How do you get a small helical protein to cover a surface that mixes exposed leucines and aromatic rings with acidic and polar side chains? Burying the greasy parts is favorable, but any charge or hydrogen-bonding group buried with them loses water and needs a new partner. That is the problem posed by this site on a PEP-CTERM sorting domain-containing protein from unclassified Roseateles.

The target sequence, possibly one domain of the protein, is: MRPLLLRTLLACLLAPGAALAQTTVTALLDGQPSLLGWEQGYESGAGSHIVTLSDSELEYLSADYALAIDLFSDGLIRLYDNSETGSMVGSTLSLDFAGLGTAITGIALHDISQLGAGTVSATLLSPSSVSISFGALSFTSDAFPSFELQLSLAPVPEPASAALLAAGLAGLLARRRRQARGGRA

The starting design, a 71-residue minibinder with three helices, is: MSEEEEKEMKEKFKRIQKKIMEGAVEAFAPEIDPHTPEGREKYRELLLRGPKNPKQKKDFEDLLDAFLDSL

Backbone model:
């Protein structure tokens, strides 16, 4: 394979990675205590919206500011207790992802070492959505504790269509260079 | 939790709180003017009804006032 074609194919393969659709998530907490809770703000814009997933940012803050969610591109889910009470009220959280680029095949508890009492369970709802349910929880610390779950993600196969697209673009670019240099007859 | 981890997490909290405030103003500014005393009070009612921890409520209120002043 000529060095130009290899560099062009590599650039095209790298470019599709940079052009992957951003992953978004919708998180719904249904342990709503009143009309002033999380659900009452969803359509009015306060604390409820579709969020671009970011490893460096929190993706959710509950209406009472006591629960925060950090979502990571490798499928790690971390829930923070921000109440400073060392405890968390029972709730059910649903996470609905878009643009993951792969299927969710499972969800499991990952690091619950900071839990002193209480249970957490999780269920795969669809290839793009999960439910996390917990009863009342207590933590071994009241200083901003957390627990974690891990999504299992299907391996991303090397896309034959991306390779065909890259090869097609390389061919088109090579033809344009030949036509531009000597195409006038 | 290490001191560095706690600081990093506090900064993440401030950023999501500001995003929530930005979203609220974007959603309600046609109906609730953030530049009037009445409008600012409505944003406080909307955004401060949830927090129960007095320290967190005060910290968030200070952040909200700074945000509204910056508009």
């Amino acid at each position: 394979m000529r060095p130009l074609l290899l560099r062009t194919l590599l650039a095209c393969l790298l470019a599709p990675g940079a052009a992957l659709a951003q992953t978004t998530v919708t998180a719904l907490l249904d342990g709503q205590p009143s009309l002033l809770g999380w659900e009452q703000g969803y359509e009015s814009g306060a604390g409820s919206h579709i969020v671009t997933l970011s490893d460096s940012e929190l993706e959710y803050l509950s209406a009472d500011y006591a629960l925060a969610i950090d979502l990571f591109s490798d499928g790690l889910i971390r829930l923070y207790d921000n109440s400073e009470t060392g405890s968390m009220v029972g709730s059910t959280l649903s996470l609905d992802f878009a643009g993951l680029g792969t299927a969710i095949t499972g969800i499991a508890l990952h690091d619950i070492s900071q839990l002193g009492a209480g249970t957490v369970s999780a269920t795969l709802l669809s290839p793009s959505s999960v439910s996390i349910s917990f009863g009342a929880l207590s933590f071994t610390s009241d200083a901003f504790p957390s627990f974690e779950l891990q999504l299992s993600l299907a391996p991303v196969p090397e896309p034959a269509s991306a390779a065909l697209l890259a090869a097609g673009l390389a061919g088109l670019l090579a033809r344009r260079r030949r036509q531009a240099r000597g195409g006038r007859a | 939790m290490s001191e560095e981890e706690e600081k990093e997490m506090k900064e993440k909290f401030k950023r999501i709180q500001k995003k929530i405030m930005e979203g609220a103003v974007e959603a309600f500014a046609p109906e609730i003017d953030p530049h009037t005393p009445e409008g600012r009070e409505k944003y406080r009612e909307l955004l401060l009804r949830g927090p129960k921890n007095p320290k967190q409520k005060k910290d968030f209120e200070d952040l909200l006032d700074a945000f509204l002043d910056s508009l």

All structures and outcomes here are computed by structure prediction, and none is measured. Every change is in the binder, and each trial is compared with the best design so far, which I call the parent sequence.

Trial 1 assesses K12H+G50N, and its predicted binding is far weaker than the parent's. In helix 1, binder K12 lies against target S56 and L58 and forms a salt bridge with target D70. Histidine, shorter and mostly uncharged, only grazes L58, while the new loop asparagine finds no lasting partner. The binder shifts, and its R15 loses a salt bridge to target E57. Lost charge pairing is a plausible cause, though G50N may contribute.

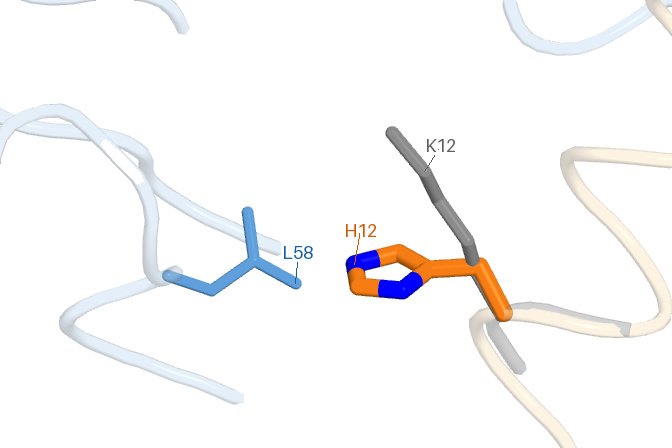
K12H near target L58, with the old binder laid onto the new pose, the old side chain in gray, the new one in orange and the target in blue. These views use one predicted model apiece and draw its polar contacts as dashes; a bond that most other predictions lack is treated as absent in the text.

In trial 2, M9L+F60M is predicted to benefit binding. Leucine in helix 1 keeps methionine's contacts with target Y80 and F144, and methionine in helix 3 keeps phenylalanine's contact with target Y65. These nonpolar replacements may simply fit the rings better, but the contacts don't show which one helps. Both enter the parent sequence.

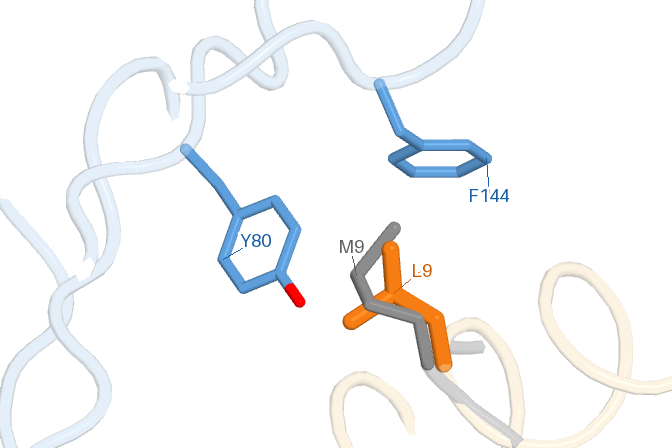
M9L beside target Y80 and F144.

When trial 3 introduces K12M+P51Y, predicted binding declines sharply. The binder can no longer be placed reliably, so there are no new contacts to interpret. Methionine cannot replace lysine's salt bridge to target D70, and tyrosine is much bulkier than the loop proline resting on target Y65. Either could be responsible.

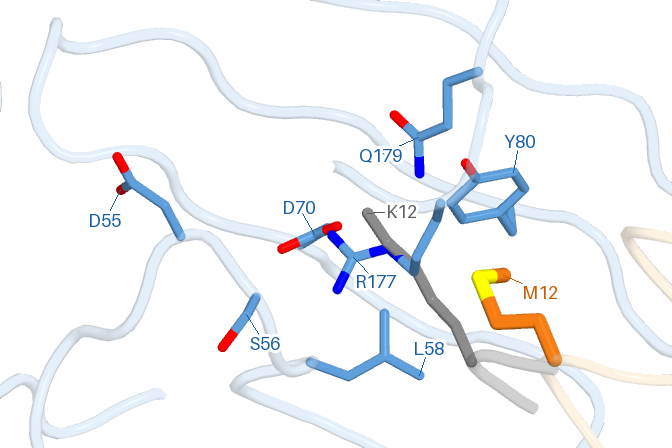
K12M with target residues including S56, L58 and D70.

Modelled binding by I16D+K55E, in trial 4, trails the parent's by a wide margin, again without a trustworthy pose. Binder I16 sits in helix 1 among target L36, L58, Y60 and L61, where a carboxylate should be costly to bury. K55E, in helix 3, also puts an acid close to target E84, so both changes are suspect.

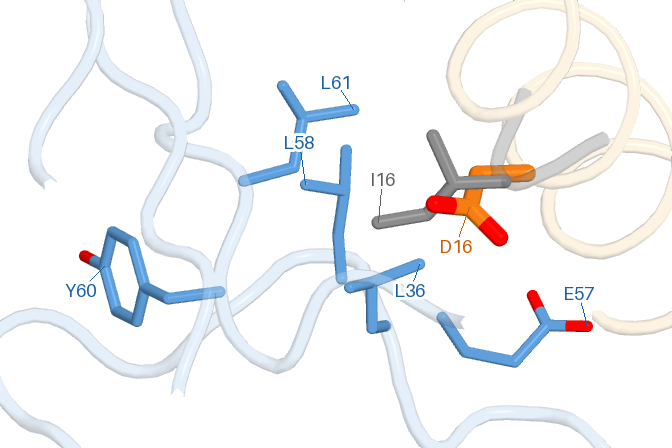
I16D among target L36, L58, Y60 and L61.

Trial 5 tests D59E, whose predicted binding is on par with the parent's. Neither acid makes a persistent target contact from this helix 3 position, so the extra methylene appears to matter little. The parent stays.

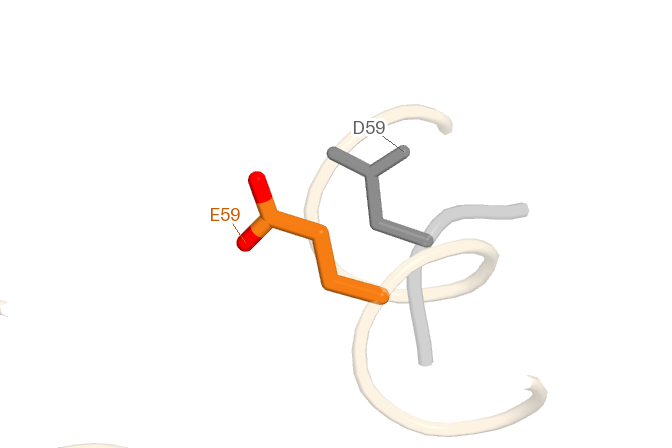
D59E, with no target residue close enough to be drawn.

For predicted binding, L46K in trial 6 is neutral. The helix 2 leucine only brushes target W38 and E43, whereas lysine lies along W38 and forms a salt bridge with E43. An ion pair at the rim may barely repay the water it displaces. The change is not kept.

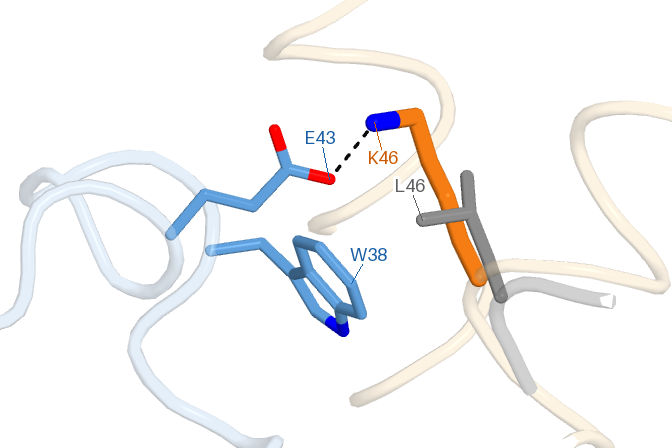
L46K beside target W38 and E43.

With Q17E+M60F in trial 7, modelled binding holds steady. Glutamate in helix 1 loosens the contact that binder Q17 has with target Y65, while the restored phenylalanine meets that ring as methionine does. Binder Q56 loses its hydrogen bond to the backbone of target N82, but other contacts form nearby and may compensate. Neither change is adopted.

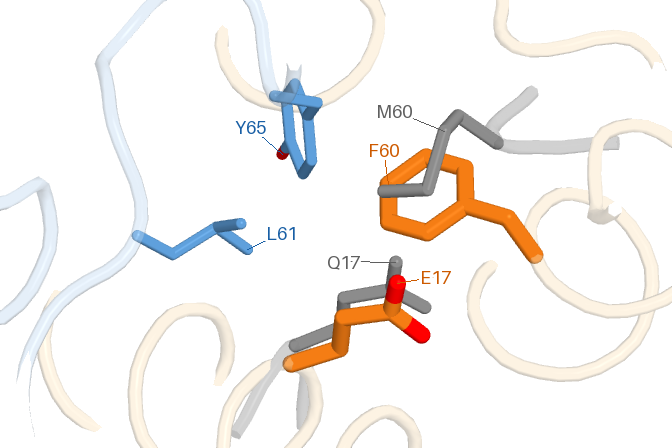
Q17E+M60F near target L61 and Y65.

Predicted binding by E31D+L46F, in trial 8, resembles the parent's. Binder position 31, in helix 1, stays clear of the target with either acid. Phenylalanine at binder 46 makes fuller contact with target W38, but like lysine it brings no evident gain, and the parent stands.

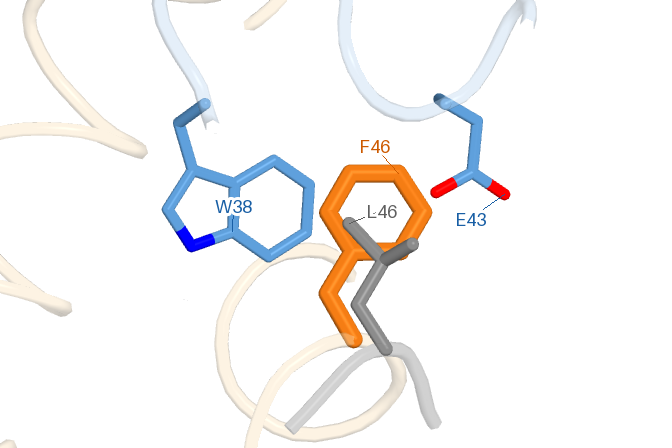
L46F beside target W38 and E43.

Trial 9 looks at R15L, and computed binding is level with the parent's. The helix 1 arginine forms a salt bridge with target E57 and a hydrogen bond to the backbone of target S56. Leucine gives up both but still touches E57, and binder K19 takes over the salt bridge, which may explain the tolerance. R15 stays.

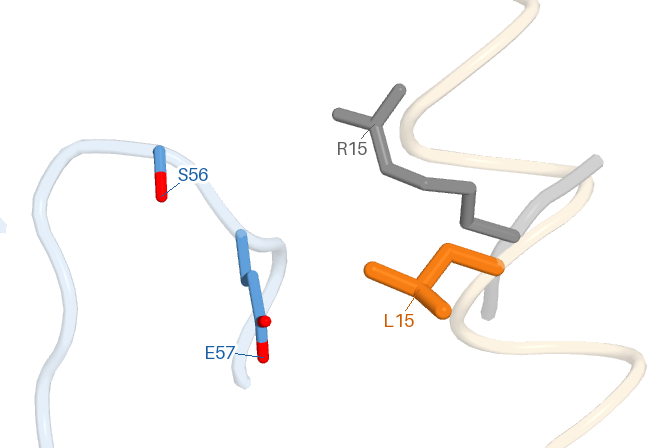
R15L next to target S56 and E57.

In trial 10, P51I is beneficial for predicted binding. Like proline, isoleucine leans on target Y65 from the loop before helix 3. Binder L48 now reaches that ring too, although binder Q17 slips away from it. A branched side chain and a less constrained backbone may let this region wrap the tyrosine more closely. P51I joins the parent sequence.

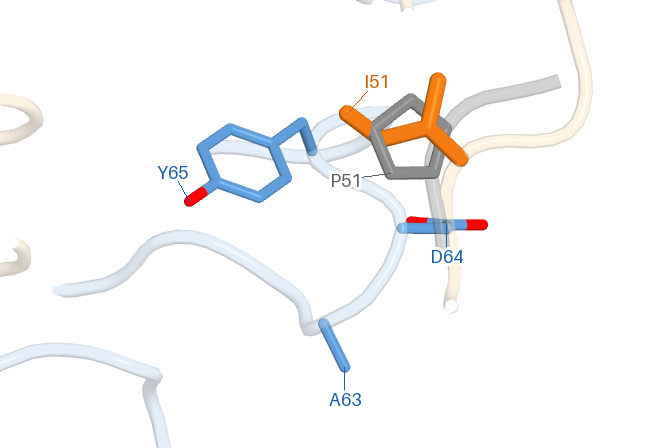
P51I beside target A63, D64 and Y65.

When trial 11 introduces G23K, predicted binding is essentially unchanged. Glycine makes no regular contact from this part of helix 1, while lysine stretches across target L36 and W38. The added contact may be offset by the cost of immobilizing a flexible side chain. Glycine is retained.

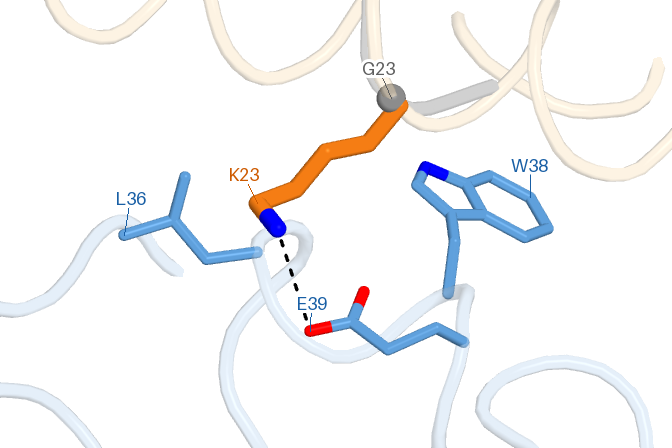
G23K near target L36, W38 and E39.

Modelled binding by A27I+L47F, in trial 12, falls short of the parent's. Binder position 27, in helix 1, has no consistent contact before or after. In helix 2, binder L47 makes a backbone hydrogen bond to target Y65, which disappears with phenylalanine, as does binder L48's contact with that ring. The larger side chain may displace this segment, though A27I cannot be cleared.

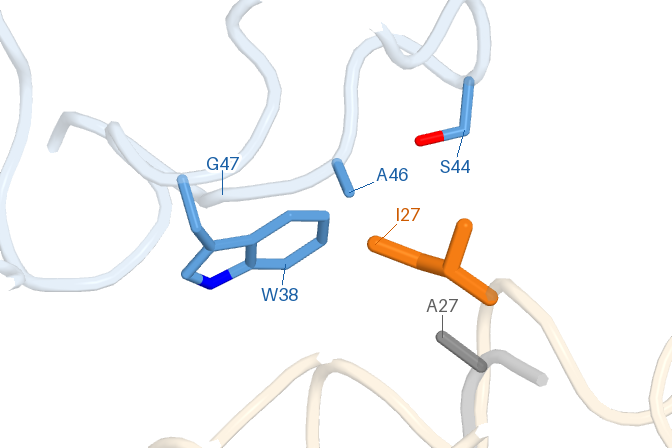
A27I with target W38, S44, A46 and G47.

Trial 13 assesses K12L+G50N, and predicted binding is much weaker than the parent's. Leucine loses the lysine's hold on target S56, L58 and D70, and binder R15 lets go of target S56 and E57. Asparagine now settles against target A63 and D64, which glycine only skims. This again points toward the lysine, but since G50N is also in trial 1, the two effects remain entangled.

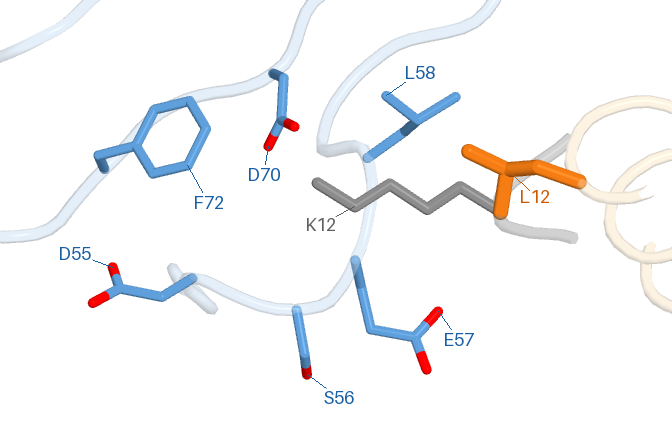
K12L with target residues including S56, L58 and D70.

For predicted binding, I20Y+Q56M in trial 14 is strongly detrimental. Binder I20, in helix 1, nestles among target L35, L36 and L61. Tyrosine gains hydrogen bonds to target S34 and the L61 backbone but loses L36. In helix 3, methionine cannot make binder Q56's hydrogen bond to the target N82 backbone. The new polar contacts apparently fail to cover the costs of the pair.

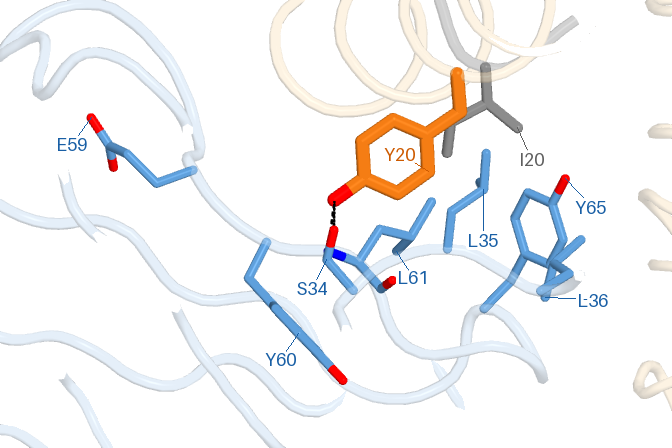
I20Y among target S34, L35, L36 and L61.

When trial 15 brings in I16L+Q17Y, predicted binding improves. Leucine gives up target Y60 but stays against target L36, L58 and L61. Where glutamine has only glancing contact, tyrosine lies against target L61 and Y65 and forms a hydrogen bond with target N82. A ring with a polar tip suits that mixed pocket, although leucine's better helix propensity could also contribute. Both changes carry forward.

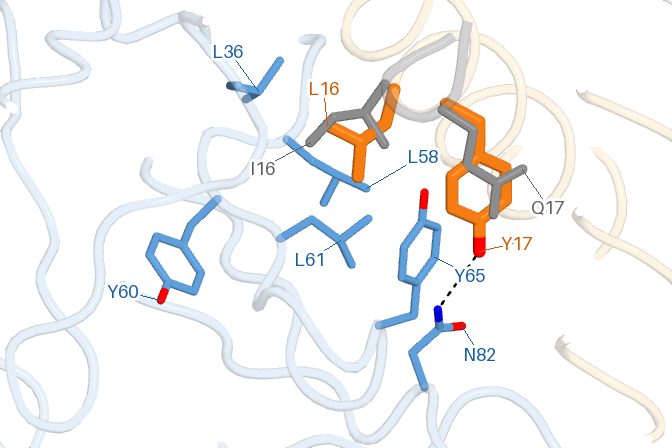
I16L+Q17Y with target L36, L58, Y60, L61, Y65 and N82.

Computed binding by F13P+I20V, in trial 16, lags far behind the parent's. Binder F13 spans target L58, A68, Y80, N82 and F144, and proline keeps only F144. Proline probably also distorts helix 1, as binder M1, E6 and K10 all leave F144. Valine at binder 20 gains a backbone hydrogen bond to target W38 but loses target L61, so it may share the blame.

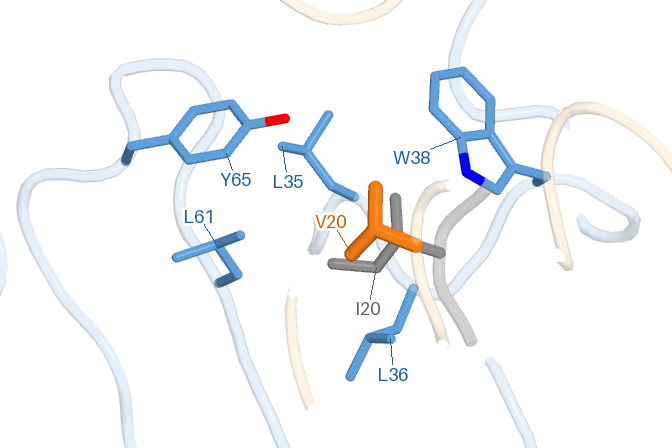
I20V with target L35, L36, W38, L61 and Y65.

Trial 17 tests Q56S, and predicted binding is weaker than the parent's. Serine seems too short to reach the backbone of target N82 and merely brushes target E84. Binder N53 also loses its hydrogen bond to the target S83 backbone. With only one change involved, this is direct support for the glutamine.

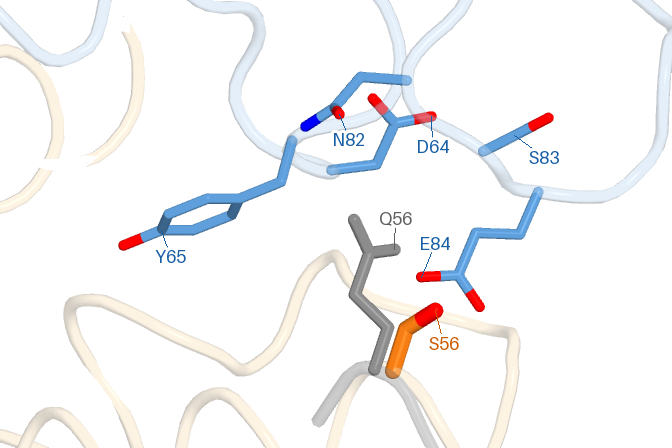
Q56S near target N82, S83 and E84.

In trial 18, K12Y+Q56H is highly detrimental to predicted binding. Tyrosine forms hydrogen bonds with target E57 and the L58 backbone, but the salt bridge to target D70 is gone. Histidine touches target Y65 and drops the bond to the N82 backbone. Both losses echo earlier trials, and their shares cannot be separated.

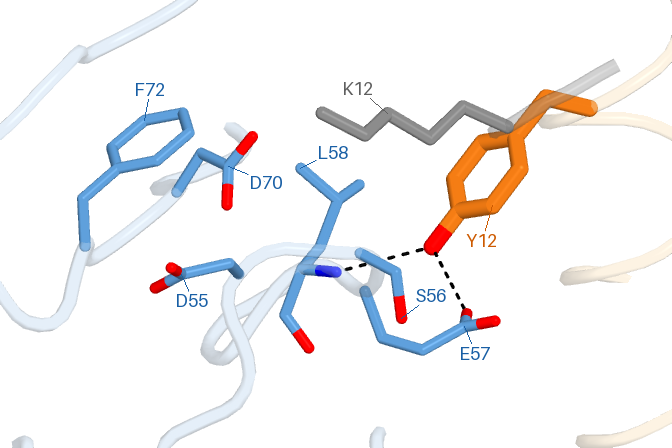
K12Y with target residues including E57, L58 and D70.

The best design overall is the one from trial 15, carrying M9L+I16L+Q17Y+P51I+F60M. Its interface is modelled with confidence, and its predicted binding is far better than the starting design's.

Its sequence is: MSEEEEKELKEKFKRLYKKIMEGAVEAFAPEIDPHTPEGREKYRELLLRGIKNPKQKKDMEDLLDAFLDSL

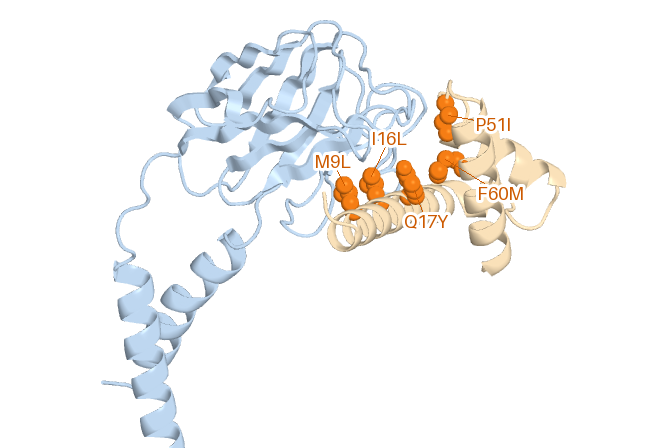
The whole final complex, with the target in pale blue, the binder in pale orange and side chains that differ from the start as orange spheres.

For this target, the predictions favor a mostly nonpolar face on helix 1. Binder L9 and F13 cover target Y80 and F144, while binder L16 and I20 fit into the patch formed by target L35, L36, L58 and L61. They also favor enclosing target Y65 with binder Y17, L48, I51 and a large hydrophobic residue at binder 60, while keeping the backbone hydrogen bond from binder L47.

Among polar contacts, the predictions favor lysine at binder 12, paired with target D70, and glutamine at binder 56, reaching the target N82 backbone. Every variant lacking that lysine fares far worse, though each carries a second change. Every variant replacing the glutamine also loses ground, even if trial 7 suggests its bond can be compensated. Binder positions 15, 23, 31, 46 and 59 look tolerant, and added contacts around target W38 bring no predicted gain.

On the evidence of paired changes, the things to avoid are an acid in the leucine patch, proline within helix 1, a larger or smaller residue at binder 20, and extra bulk at binder 47. New hydrogen bonds are unlikely to pay off in these predictions if they cost the D70 salt bridge or a snug hydrophobic fit.